# Substitutions in a minibinder for bacterial D-aminoacyl-tRNA deacylase

Target, D-aminoacyl-tRNA deacylase: MKLVIQRVSHASLEVNGILKGSINKGMVIFVGFGRDDNESMIEPVVRKTLKLRIFSDDKQRMNLSIMDISGDLMIVSQFTLYANTRGGNRPDFLMAMQPSLAEQFFNMFIKSCRSFYSGKIIAGDFGRHMAVEILNDGPVTIILDFDNGKTV

Starting binder, 70 residues: SKEILKKSLEEMKNLEDYAEIESKDYSIVLAHGFGQYNIQIVDKKKNGAIKLRIVKKKEDAMKFLKEALS

The predicted pose of the binder on its target:
Amino acid sequence: MKLVIQRVSHASLEVNGILKGSINKGMVIFVGFGRDDNESMIEPVVRKTLKLRIFSDDKQRMNLSIMDISGDLMIVSQFTLYANTRGGNRPDFLMAMQPSLAEQFFNMFIKSCRSFYSGKIIAGDFGRHMAVEILNDGPVTIILDFDNGKTV
Amino acid sequence: SKEILKKSLEEMKNLEDYAEIESKDYSIVLAHGFGQYNIQIVDKKKNGAIKLRIVKKKEDAMKFLKEALS
Repeated sequence: MKLVIQRVSHASLEVNGILKGSINKGMVIFVGFGRDDNESMIEPVVRKTLKLRIFSDDKQRMNLSIMDISGDLMIVSQFTLYANTRGGNRPDFLMAMQPSLAEQFFNMFIKSCRSFYSGKIIAGDFGRHMAVEILNDGPVTIILDFDNGKTV
Repeated sequence: SKEILKKSLEEMKNLEDYAEIESKDYSIVLAHGFGQYNIQIVDKKKNGAIKLRIVKKKEDAMKFLKEALS
């Protein structure tokens, strides 16, 4: 499972040309599911992500989580995080989870976020036309790789 | 600039699975897989502001590139 997390001042999501929602101060999670991912990975990944200390405290240190600031959360599925660009081979997505299973994993990921976070959550629609626009806060970008339930 | 737009349209035309285009002003990812085109544009002049489009048709992906990079 791969996550790219962007700290944002604003983000917007359109689905099929219609505004689904926008967020203010918070983070956007791009989540990609790997071919060998299992359901038991979802809760640990969600808990770690919600506890990331990427927001500034009163001393201007990144000591606060999204939960501490009651920030907004946007979640978007991204199979492109599994683009294989190694070794001069043509890039491919062979390590990405197949779409029907990835949709189920995406829905479980969102459900897990909602069970641990009572703040505003805007989620993308898997397999639909989407437009996402992000204004970075920082920028601050966190990349998380999980393989066999272990951070790599 | 007109140069990055021209390169991006050429790369989209010839796109198989994945391409990256880097310039002074933009970082662009083009991807095609699972019946979708994913286009990500990072605007380096705007604090790395991101525009992402997910569409099913190549012509819609090319239309977005023209709108975003004009």

The site has two main parts. Along the target strand M130–N136, the binder's fourth strand pairs backbone to backbone: binder I50 with target I134, L52 with V132, and I54 with M130. Binder R53 adds a salt bridge to target E133. Nearby, a largely nonpolar target surface that includes F79, P91, F93 and P99 receives binder Y18 and F34, with binder E16 and D17 forming salt bridges to target R90 at its edge.

All structures and binding effects here are computed, not measured, and may be mistaken. Each design makes substitutions in the best binder so far, called the reference, which begins as the starting sequence.

## 1. F34R and N38I

With F34R and N38I in place, predicted binding is far weaker than for the reference. Binder F34, in a loop, lies against target F79, A96 and P99. Binder N38, on the third strand, hydrogen-bonds to target Q78 and touches F79 and T80. The variant has no reliably modelled placement. Arginine brings charge to a nonpolar patch, and isoleucine cannot make the side-chain hydrogen bond, so either could be responsible.

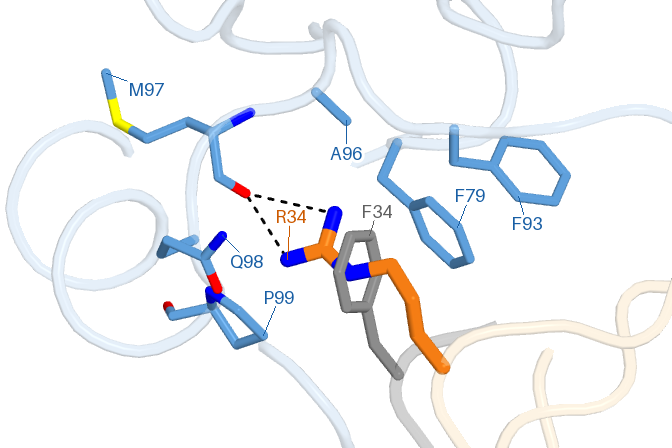
F34R near target F79, A96 and P99, with the old side chain gray, the new one orange and target residues blue. The close-ups each come from a single predicted structure, whose polar contacts are dashed; the text follows the consensus of the predictions, so the two can differ.

## 2. Y18M and R53I

Predicted binding strength for the Y18M and R53I variant is much lower than for the reference. Binder Y18, on the first strand, nestles among target A83, T85, P91 and F93, while binder R53 touches target A131 and pairs with E133. How the variant would dock is unclear. It gives up both a broad aromatic ring and a complementary charge, and their costs cannot be separated.

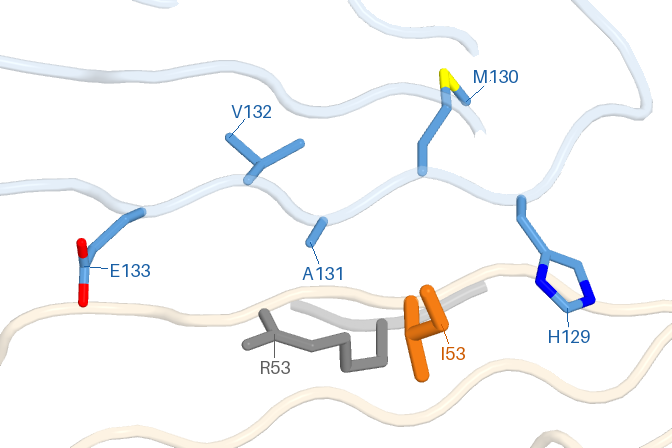
R53I beside the target stretch from H129 to E133.

## 3. N14Q and V29S

N14Q with V29S yields a binder expected to grip the target more firmly than the reference does. Position 14 is in the binder's first helix and position 29 in its second strand, and neither keeps a steady contact with the target before or after. An effect on the binder's own fold is possible, but the contacts do not explain the gain. Both substitutions enter the reference.

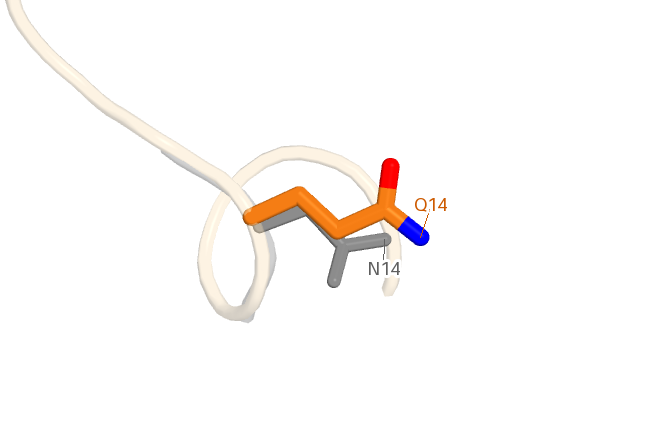
N14Q, with no target residue close enough to draw.

## 4. I4V

In the I4V variant, the binder's modelled hold on the target is much weaker. Neither side chain at this position in the first helix engages the target, yet the interface shifts. Binder Y18 loses target A83 and F93, while binder A31 gains target T80 and binder N47 gains a hydrogen bond to the backbone of target N136. Removing one carbon may alter the binder's internal packing enough to unseat Y18. The reference keeps I4.

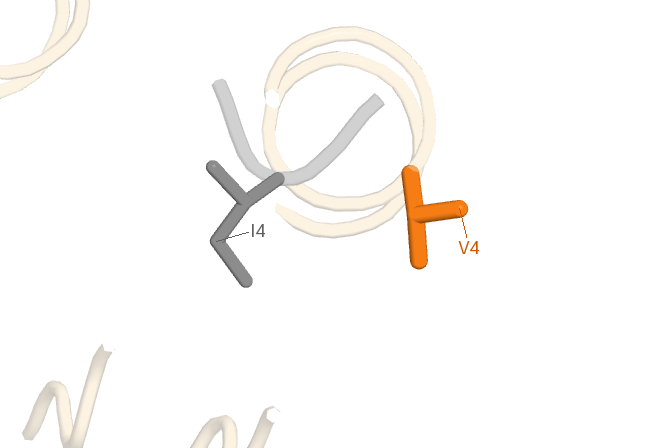
I4V, with the old binder laid onto the new pose and no target residue near enough to show.

## 5. F34L

Note on F34L: predicted binding goes down sharply. Leucine keeps the hydrophobic character of binder F34, but the variant finds no dependable position on the target. Because this substitution stands alone, it suggests that hydrophobicity is not enough against target F79, A96 and P99. The reach and flat face of a ring probably matter, which also fits design 1.

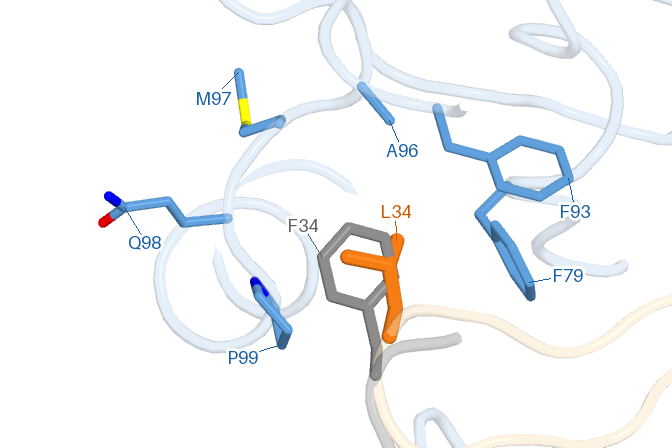
F34L beside target F79, F93, A96 and P99.

## 6. K51M and L52F

The K51M and L52F variant, set against the reference, is predicted to be a far weaker binder. Both positions are on the pairing strand, where binder K51 rests against target E133 and binder L52 meets target V132 through side chain and backbone. The variant's bound arrangement is unresolved. Methionine removes a positive charge beside a glutamate, and phenylalanine may be too bulky to let the strands meet. Either could contribute.

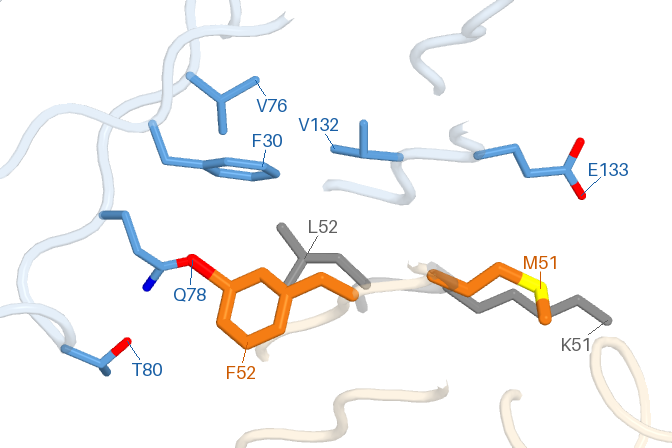
L52F and K51M near target F30, V76, V132 and E133.

## 7. F34W and I50M

With F34W and I50M in place, computed binding is about the same as for the reference. Binder W34 retains target F79 and P99, gives up A96, and reaches A102 and F126. Binder M50 preserves the backbone pairing and side-chain contact with target I134 and also touches target F30.

Tolerance of tryptophan supports the idea that position 34 needs an aromatic ring, though the two substitutions could be offsetting each other. The reference keeps F34 and I50.

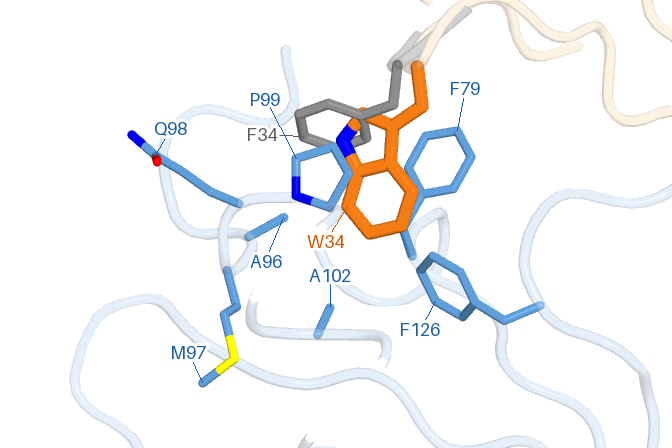
F34W among target F79, A96, P99, A102 and F126.

## 8. D17N and A31F

Binding strength for the D17N and A31F variant is predicted to fall far below that of the reference. In the current reference, binder loop residue D17 lies against target D92 and F93, and binder A31, on the second strand, also touches target F93. No trustworthy complex emerges for the variant. Asparagine removes a charge with little change in size, whereas phenylalanine adds a whole ring. Crowding is plausible, but this pair does not isolate it.

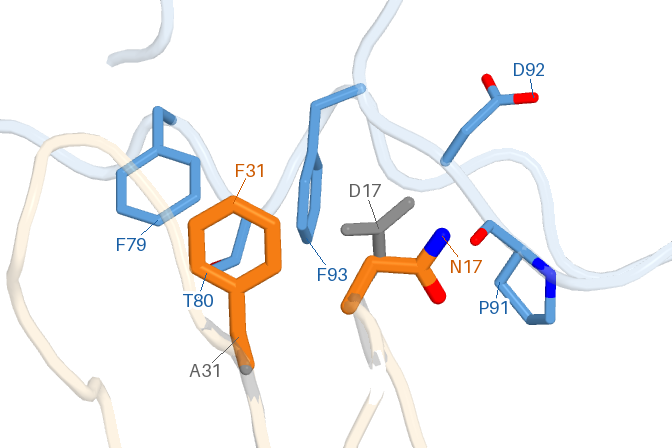
D17N and A31F near target T80, D92 and F93, with the variant laid onto the earlier design's pose.

## 9. I50Y and V55T

I50Y with V55T yields a binder predicted to grip the target much less firmly. On the fourth strand, binder I50 pairs with target I134, and binder V55 only grazes target H129. The variant cannot be placed with confidence. Flexible methionine was accommodated at position 50 in design 7, so a rigid, polar-tipped tyrosine may fit poorly, although V55T could share the blame.

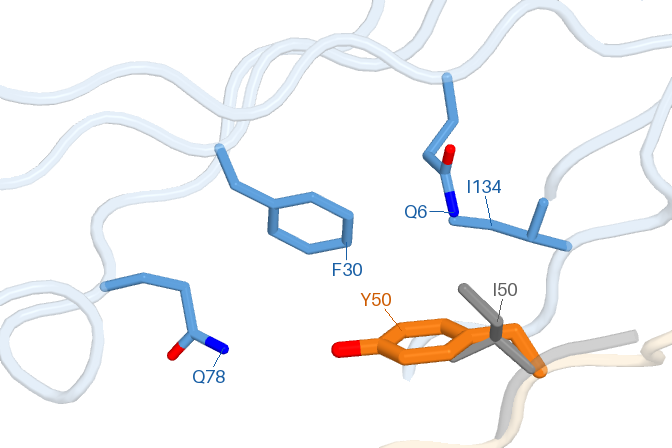
I50Y near target Q6, F30, Q78 and I134, with the variant overlaid on the earlier design's pose.

## 10. A31Y

In the A31Y variant, the binder's predicted hold is far weaker. Binder A31 presents only a methyl group to target F93, and with tyrosine there the binding geometry becomes uncertain. This single substitution suggests that the gap is too tight for a ring, which could also account for design 8.

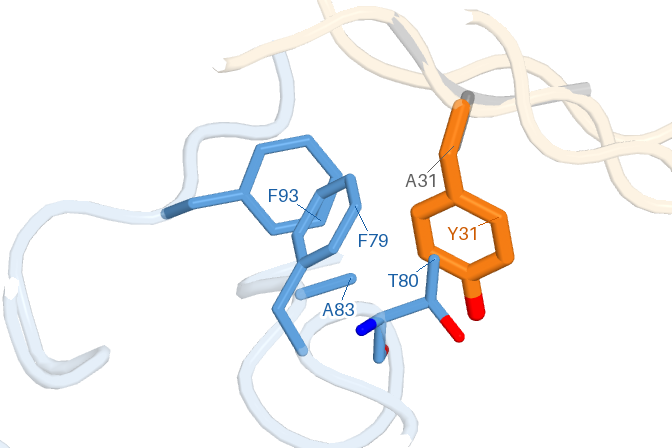
A31Y near target F79, T80, A83 and F93, with the variant laid onto the earlier design's pose.

## 11. D17Q and G33Y

Note on D17Q with G33Y: computed binding drops steeply. Binder D17 adjoins target D92 and F93, and binder G33, on the second strand, just brushes target F79. No convincing docked structure results. Glycine may allow a close approach that tyrosine blocks, but the longer glutamine at position 17 cannot be ruled out as a cause.

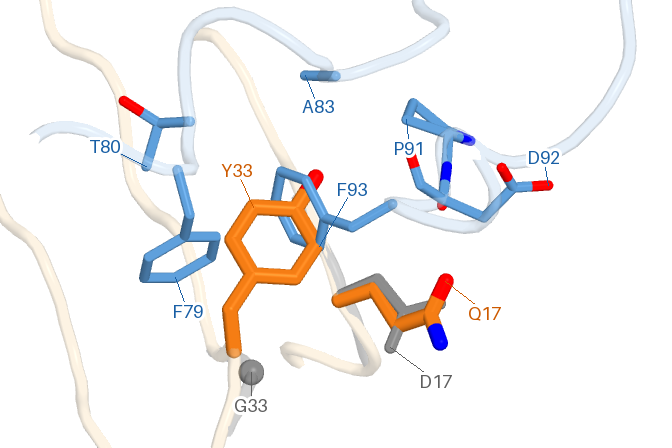
D17Q and G33Y near target F79, D92 and F93, with the variant superimposed on the earlier design's pose.

## 12. K45R

The K45R variant, set against the reference, is predicted to be a stronger binder. This binder loop position keeps its positive charge, and neither lysine nor arginine makes lasting contact with the target. The interface offers no explanation for the gain. K45R joins the reference.

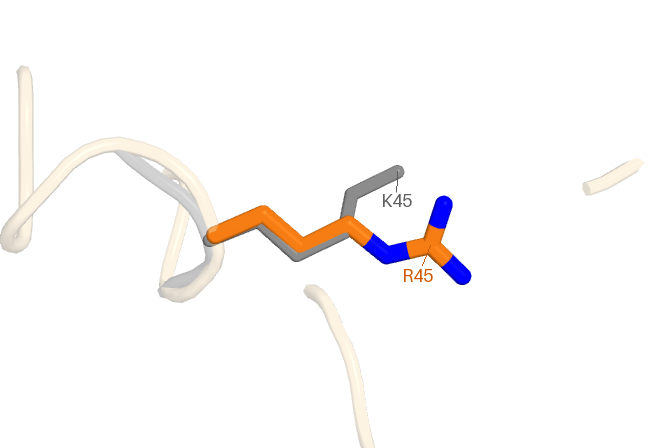
K45R, with no target residue within drawing range.

## 13. D17N and V42T

With D17N and V42T in place, modelled binding is stronger than for the reference. Binder N17 stays against target D92 and F93 and adds a hydrogen bond to the backbone of target P91. Its amide can donate to a backbone carbonyl, as a charged aspartate cannot, and it may ease repulsion from D92. Position 42, on the binder's third strand, has no steady target contact as valine or threonine. Elsewhere, binder A31 loses touch with target F93.

The new bond is an appealing explanation, but V42T may contribute. The result also points further toward A31F as the problem in design 8. Both substitutions are carried forward.

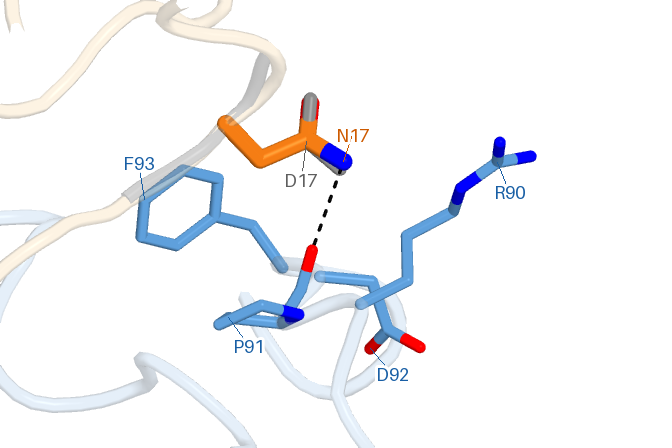
D17N beside target R90, P91, D92 and F93.

## 14. Y18W and L52D

Expected binding strength for the Y18W and L52D variant is far lower than for the reference. Binder Y18 fits among target A83, T85, P91 and F93, and binder L52 lies against target F30 and V132. The variant has no well-defined binding mode. Burying aspartate against those nonpolar residues is probably costly, and tryptophan may overfill the space around position 18. Neither is tested alone.

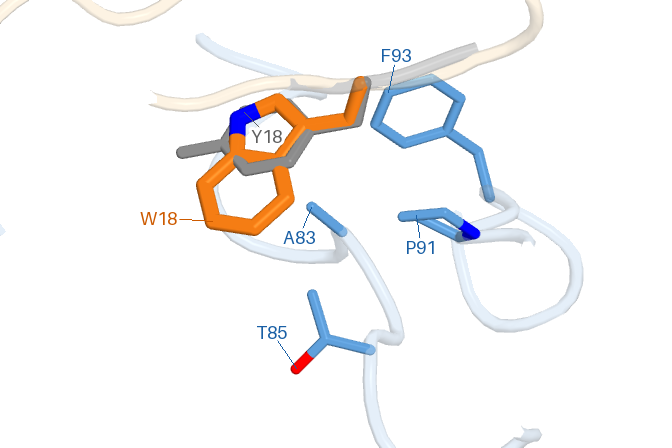
Y18W among target A83, T85, P91 and F93, with the variant laid onto the earlier design's pose.

## 15. K56I

K56I yields a binder predicted to hold the target far less firmly than the reference does. Binder K56, in the loop just past the pairing strand, lies along target H129. With isoleucine, the binder's placement is in doubt. Lysine's long, flexible chain or its positive charge may suit this spot, but the contact does not reveal which.

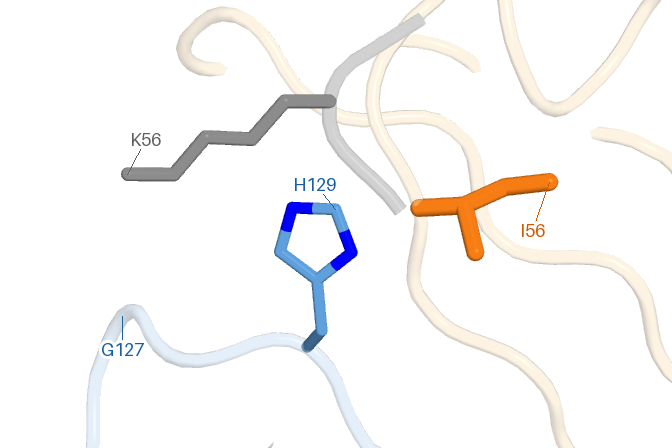
K56I near target G127 and H129, with the variant overlaid on the earlier design's pose.

## 16. A31L and K56E

In the A31L and K56E variant, the binder's computed hold is much weaker. Binder A31 now touches target T80, and binder K56 still meets target H129. The variant does not settle into a credible complex. Leucine again enlarges position 31, and glutamate again removes the positive charge at 56. Both echo earlier losses, so neither can be singled out.

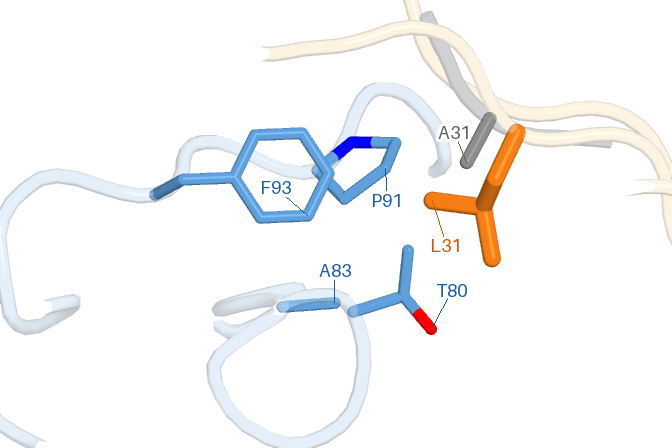
A31L near target T80, A83, P91 and F93.

## The resulting binder

The best design overall is design 13, which carries N14Q, D17N, V29S, V42T and K45R. It is predicted to bind far better than the starting binder, with a confidently modelled interface.

Its sequence: SKEILKKSLEEMKQLENYAEIESKDYSISLAHGFGQYNIQITDKRKNGAIKLRIVKKKEDAMKFLKEALS

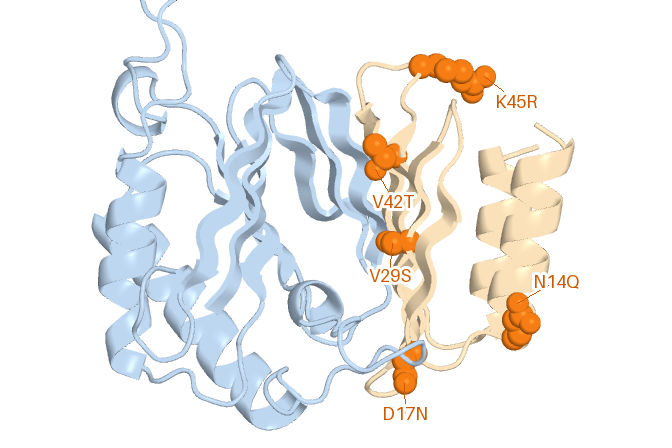
The whole complex, with the target pale blue, the binder pale orange and side chains that differ from the start as orange spheres.

## What this target wants

The predictions favor a binder strand paired with target M130–N136, with aliphatic side chains at binder positions 50, 52 and 54. Methionine appears acceptable at 50, whereas designs with tyrosine at 50, or phenylalanine or aspartate at 52, fare poorly. They also favor keeping K51 and R53 beside target E133, and K56 beside target H129. Of these strand-region preferences, only K56 is supported by a single substitution.

On the neighboring surface, the models favor an aromatic ring at binder 34 against target F79 and P99, and tyrosine at binder 18 against target P91 and F93. Binder 31 should stay small, and probably 33 too. The favored polar contacts are binder N17 to the target P91 backbone, binder E16 to target R90, and binder N38 to target Q78, though none is tested alone.

The clearest things to avoid are bulk at 31, loss of the ring at 34, and replacement of K56. Positions away from the target also matter in these predictions: I4 is worth keeping, and every gain includes a substitution with no steady target contact.